The target is a bacterial polymerase nucleotidyl transferase domain-containing protein.

Target sequence: MIDIEALKPQIVEKLKPLNPKRIILFGSYAYGTPSEESDLDLCIITESAGTKIEKKSKIRNALKDIVIAKDILVENEEYYLSHSDENWINTALYDARHKGKVLYEQK

Starting nanobody, numbered sequentially like the target: QVQLQESGGGLVQAGGSLRLSCAASGNISSIKYMGWYRQAPGKERELVAGILRDGSTNYADSVKGRFTISRDNAKNTVYLQMNSLKPEDTAVYYCAVSDSKYITRVDDVDYWGQGTQVTVSS

Computed backbone of the complex, before any changes:
Amino acid sequence: MIDIEALKPQIVEKLKPLNPKRIILFGSYAYGTPSEESDLDLCIITESAGTKIEKKSKIRNALKDIVIAKDILVENEEYYLSHSDENWINTALYDARHKGKVLYEQK
Amino acid sequence: QVQLQESGGGLVQAGGSLRLSCAASGNISSIKYMGWYRQAPGKERELVAGILRDGSTNYADSVKGRFTISRDNAKNTVYLQMNSLKPEDTAVYYCAVSDSKYITRVDDVDYWGQGTQVTVSS
């Protein structure tokens, strides 16, 4: 079983060079009971240029030394806020916003 | 990069059946979601069915009981068995994949197939 508390600062350290606005841990490692098969669920809010695929690839590469299956969401702040309000209950972005743990937020 | 190859579309009489296939290739190690969407002329692209690596499925209400999605994880191939076809099922059907299991909207799809036409004559 992965020690999530030890991983949190490593995740922040590895992702900060990508200039994220927020790094959010969600899913079972944030508010559930993770199993051996659980993904590390991360939501990255960023204003970086590029396609969603390009951004997800850079994030996965930055985290490659953390050997755990990952599920990575990446959105800009406008999309994140407009798709995580009460009209979006039961979605991953809603859960990330309202139940997730913010690991890093740019001031 | 992921490439998707769709097959199985065509013309069929109402009440008939078709089976769509979509094989994924390229950098496929992280594919968690595979699915089918469709787009009729003048309409928005809509979910038909999706399936996760663990076999969990979801279906649009309009196709429940008539369509069955399945996948072969070893071949990275998704299938859509379409039975009891109706003229309103006429559309271009698109294969969809993502490396996330959190797919609720069209914008959550990472890669799209080229589309295959399904035409159901009355």

All structures and binding changes here came from a computer model judging predicted interfaces, and none was measured.

The first round, D108→S in the binder's CDR3 loop, gave a predicted loss. The aspartate had sat near the target's E75, a pairing of like charges, while serine only grazed E75 and K52. Removing a repulsion would normally help, so the contacts did not explain this result, and D108 stayed.

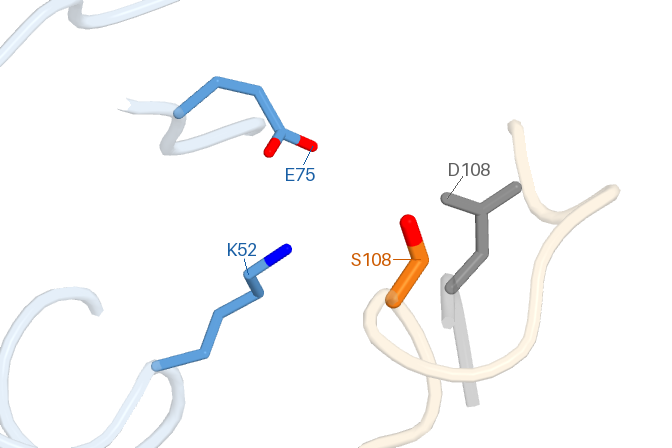
D108→S beside target K52 and E75, with the old side chain gray, the new one orange and the target's residues blue. Each close-up shows one of several predicted models, with close polar atoms joined by dashes; the discussion ignores those that don't recur across predictions.

S100→L, also in CDR3, was predicted to weaken binding greatly. The serine had hydrogen-bonded to D71 on a target strand, and with leucine the model could not place the nanobody reliably. Leucine is bulkier and has no hydroxyl, so either crowding or the missing bond could have been responsible.

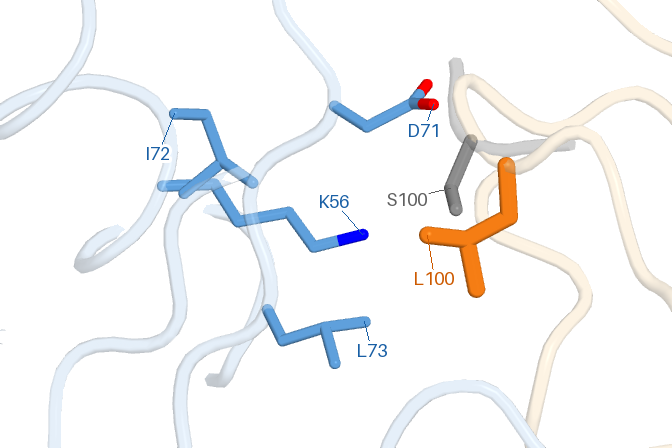
S100→L with target K56, D71, I72 and L73.

Next, R105→Y in CDR3 brought a predicted loss. The arginine had hydrogen-bonded to the target's Y79 and lain against Y79, H83 and W88, whereas tyrosine kept only the W88 contact. A rigid ring may have fitted this aromatic patch less comfortably than the flexible arginine.

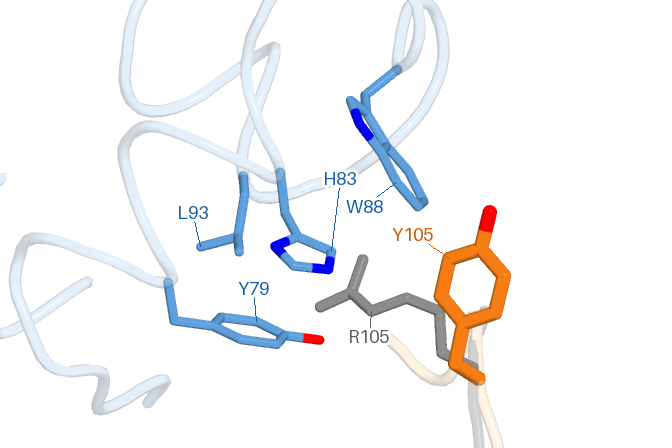
R105→Y near target Y79, H83, W88 and L93.

S100→A produced a large predicted loss and left no trustworthy bound structure. Alanine is essentially serine without its hydroxyl, so crowding could hardly be blamed. Together with the leucine result, this suggested that the hydrogen bond to the target's D71 was what mattered.

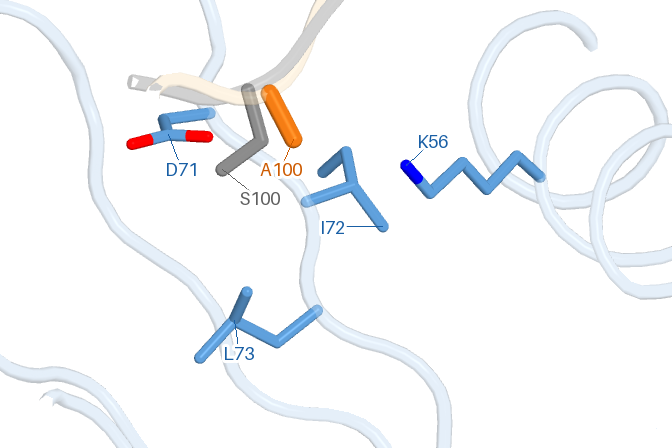
S100→A with target K56, D71, I72 and L73.

The CDR3 swap T104→Y was predicted to strengthen binding. Threonine had only brushed the target's T91. Tyrosine rested against both T91 and A92, where a loop meets a helix, and hydrogen-bonded to the A92 backbone. A long ring with a polar tip apparently suited a surface that offered both packing and an available backbone group. This became the best design so far, and later rounds built on it.

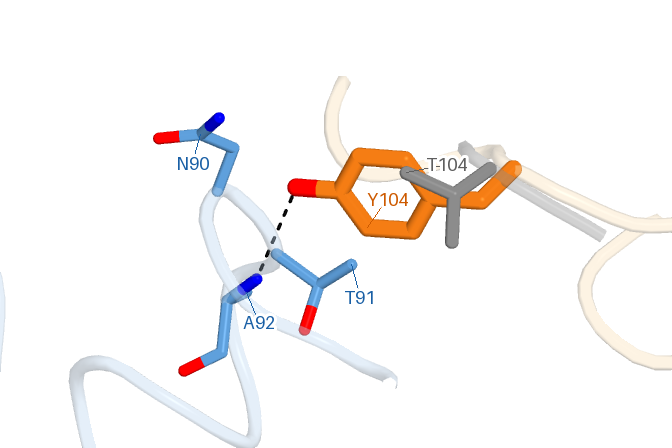
T104→Y beside target N90, T91 and A92.

Y104→P/D110→E led to a large predicted loss, with no dependable placement of the binder. Proline removed the ring that had met the target's T91 and A92, and it also restricts the backbone. Glutamate kept the charge of CDR3's D110, which had touched the target's I53 and formed a salt bridge with K56, but lengthened its reach. Either swap could have done the damage.

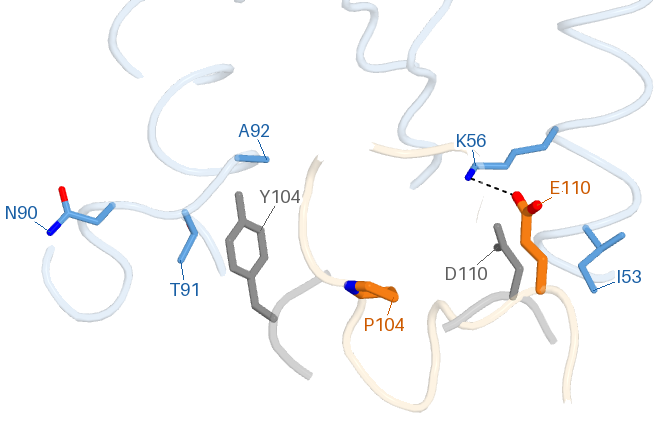
Y104→P/D110→E with target I53, K56, N90, T91 and A92.

With S30→G/Y104→L, binding was predicted to weaken sharply. Position 30, in CDR1, had no stable target contact before or after, and leucine held none of the tyrosine's contacts. The nanobody shifted: its K32 lost the target's D39 and K70, and its D99 lost K56. New bonds from binder T57, N58 and K101 to target N90, I89 and D41, respectively, evidently did not compensate.

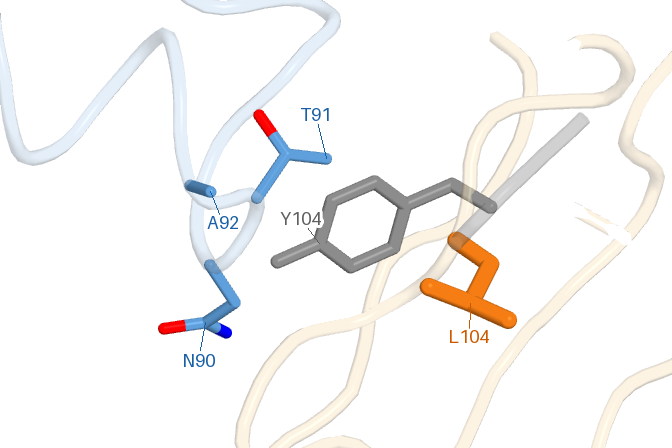
Y104→L near target N90, T91 and A92.

N58→K, in CDR2, left predicted binding about the same. Neither side chain engaged the target consistently, so the added charge had no obvious partner. The backbone hydrogen bond from binder D107 to target K52 dropped out at little apparent cost. The swap was not kept.

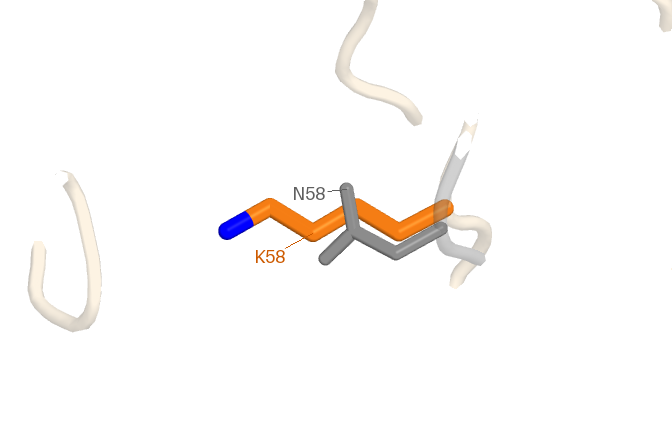
N58→K, with no target residue close enough to be drawn.

K101→R/Y104→R resulted in a large predicted loss. In CDR3, R101 kept the lysine's backbone bond to the target's D71 and added salt bridges to D39, D41 and D71, while R104 left T91 and A92 to pair with E75. Binder R105 also paired with E75, but came near the like-charged K52 and gave up H83 and W88. Binder D108 gained a salt bridge to K52 as D107 lost its bond there. The new charge pairs seemingly could not replace the lost packing, a reminder that more salt bridges need not make a better interface.

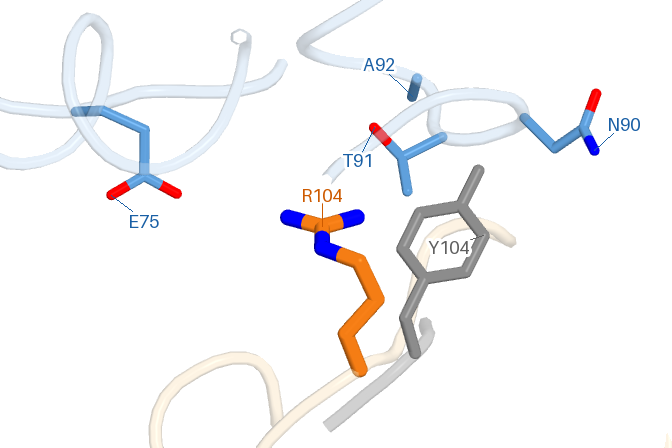
Y104→R with target E75, N90, T91 and A92.

Y111→W, at the end of CDR3, made no real difference to predicted binding and was set aside. Both rings lay against I53 on a target helix, suggesting that this hydrophobic contact accepted either aromatic. Elsewhere, binder R105 lost touch with the target's H83.

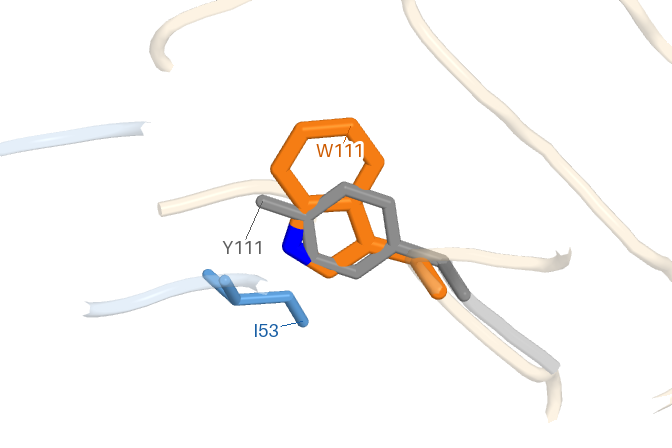
Y111→W against target I53.

D99→E/Y111→I was predicted to weaken binding substantially. The CDR3 aspartate had bridged K56 and R60, neighbors on one face of a target helix. The longer glutamate lay along R60 and kept that salt bridge but lost K56, while isoleucine scarcely reached the target's I53. Both swaps thinned the contact with this helix, and their effects could not be separated.

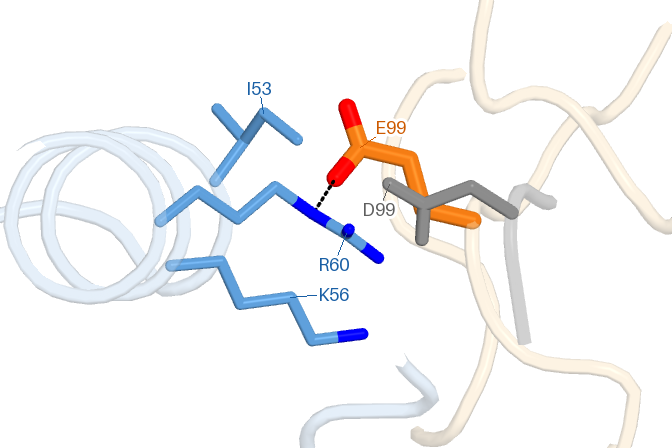
D99→E with target I53, K56 and R60.

For Y102→S, the result was a large predicted loss and no credible binding pose. This CDR3 tyrosine had nestled among the target's F26, D41, D71, L73 and A92 and hydrogen-bonded to D41. Serine retained a hydroxyl but presumably could neither fill the space nor reach as far.

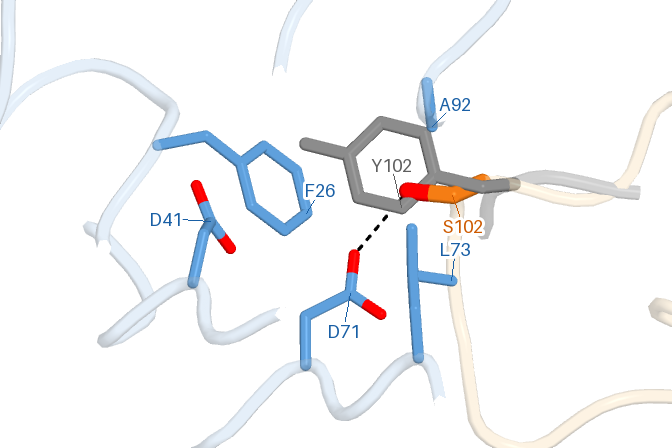
Y102→S among target F26, D41, D71, L73 and A92.

I103→V/R105→T gave a predicted gain. Neither residue at CDR3 position 103 made lasting target contact. Threonine at 105 touched only the target's W88, giving up Y79 and H83, and binder D107 now settled against Y79. Tyrosine at 105 had shed the same contacts and fared worse, so a smaller side chain may have let the loop sit closer, although the valine could equally have contributed. Both swaps joined Y104 in the best design so far.

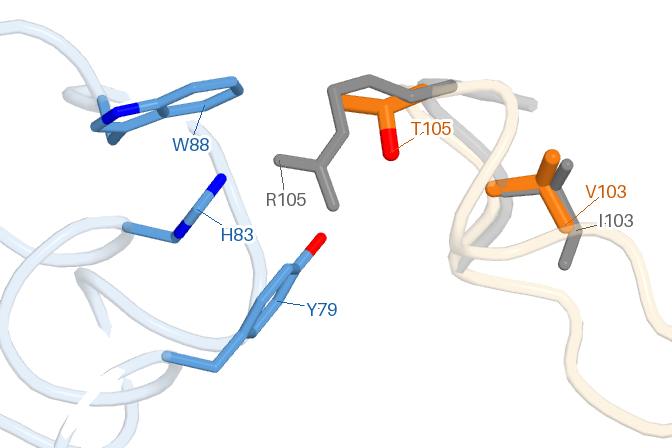
I103→V/R105→T near target Y79, H83 and W88.

A large predicted loss followed S98→W, and the model found no convincing complex. This CDR3 serine had made only glancing contact with the target's K56. Tryptophan probably did not fit there, or distorted the loop next to the binder's D99.

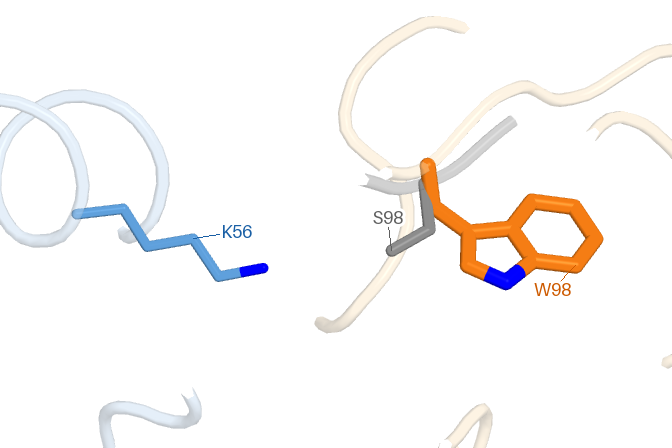
S98→W beside target K56.

S98→F/K101→R was predicted to weaken binding severely, again without a reliable pose. Phenylalanine put another ring near the target's K56, and arginine replaced the lysine whose backbone had bonded to D71. Crowding at 98 would agree with the tryptophan result, but R101 had also appeared in an earlier losing pair and could not be cleared.

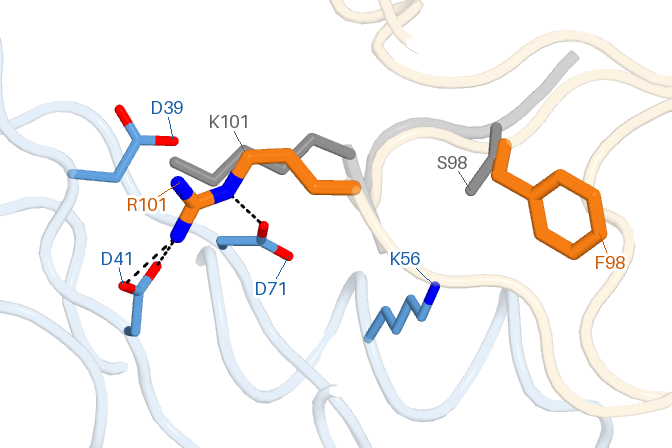
S98→F/K101→R with target D39, D41, K56 and D71.

Y102→D caused a large predicted loss, leaving the binder's position uncertain. As with serine, the ring that had met the target's F26, L73 and A92 was gone. Aspartate also brought a negative charge toward D41 and D71, though the serine result suggested that losing the ring was damaging enough.

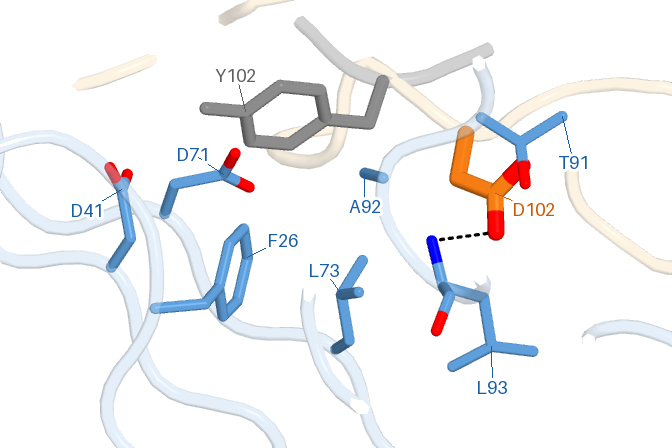
Y102→D among target F26, D41, D71, L73, T91, A92 and L93.

D99→W/Y104→S was predicted to weaken binding greatly, and no well-supported structure emerged. Tryptophan removed the charge that had paired with the target's K56 and R60, while serine removed the ring against T91 and A92. Both were plausible causes.

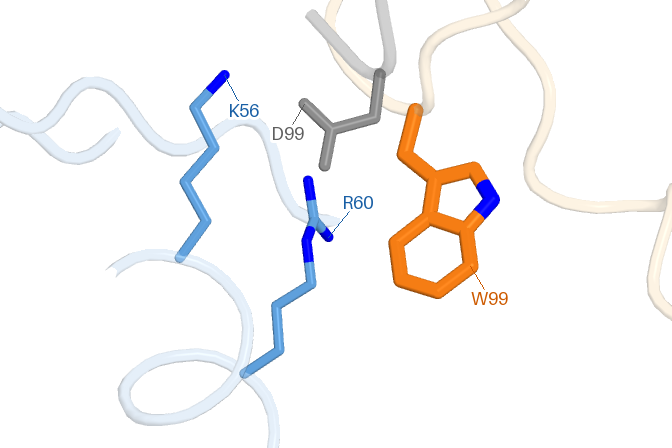
D99→W beside target K56 and R60.

N58→D/Y104→L brought a large predicted loss. Binder position 58 still had no regular partner. Leucine this time touched the target's W88 and T91, but lacked the packing and hydrogen bond at A92, and binder D107 came away from Y79. Every pair that replaced Y104 had lost heavily, which pointed to the tyrosine's value even though each included another swap.

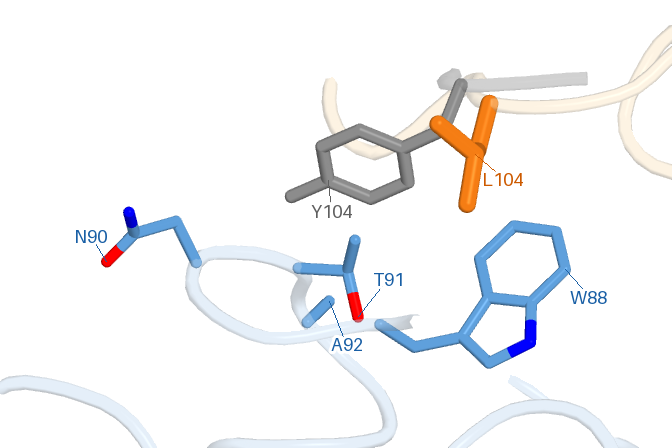
Y104→L with target W88, N90, T91 and A92.

D107→S, in CDR3, left predicted binding essentially unchanged and was not adopted. Serine preserved the backbone bond to the target's K52 and the contact with Y79, and added a side-chain hydrogen bond to K52. The negative charge therefore seemed dispensable here.

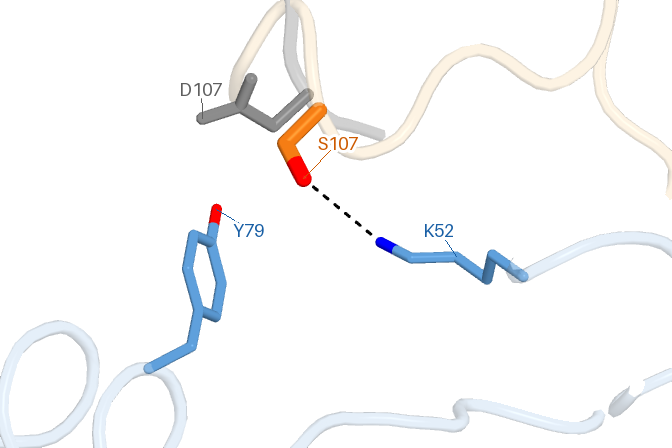
D107→S with target K52 and Y79.

The best design overall carried I103→V/T104→Y/R105→T. It showed a large predicted gain over the starting nanobody, with an interface modelled at moderate confidence.

Final sequence: QVQLQESGGGLVQAGGSLRLSCAASGNISSIKYMGWYRQAPGKERELVAGILRDGSTNYADSVKGRFTISRDNAKNTVYLQMNSLKPEDTAVYYCAVSDSKYVYTVDDVDYWGQGTQVTVSS

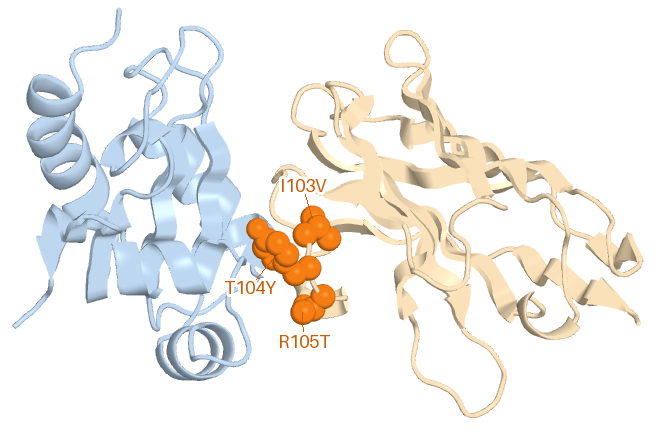
The whole final complex, with the target pale blue, the binder pale orange and the side chains that differ from the start as orange spheres.

For this target, the predictions favor an interface carried by CDR3. At its center they favor tyrosine at binder position 102, filling the space by the target's F26 and L73 and bonding to D41, and serine at 100, offering a hydroxyl to D71. A second tyrosine at 104 suits the target's T91 and A92. The target helix bearing I53, K56 and R60 appears best met by short acidic side chains at 99 and 110 and an aromatic at 111, though the losses at those positions all came from paired swaps. Threonine at 105, beside the target's W88, is favored in combination with valine at 103, and aspartate beats serine at 108 despite the nearby target E75. Binder positions 58 and 107 tolerated the single swaps tried.

The predictions argue against bulky rings at 98, nonpolar replacements at 100, small or acidic residues at 102, tyrosine at 105, and trading the packing of Y104 for extra salt bridges.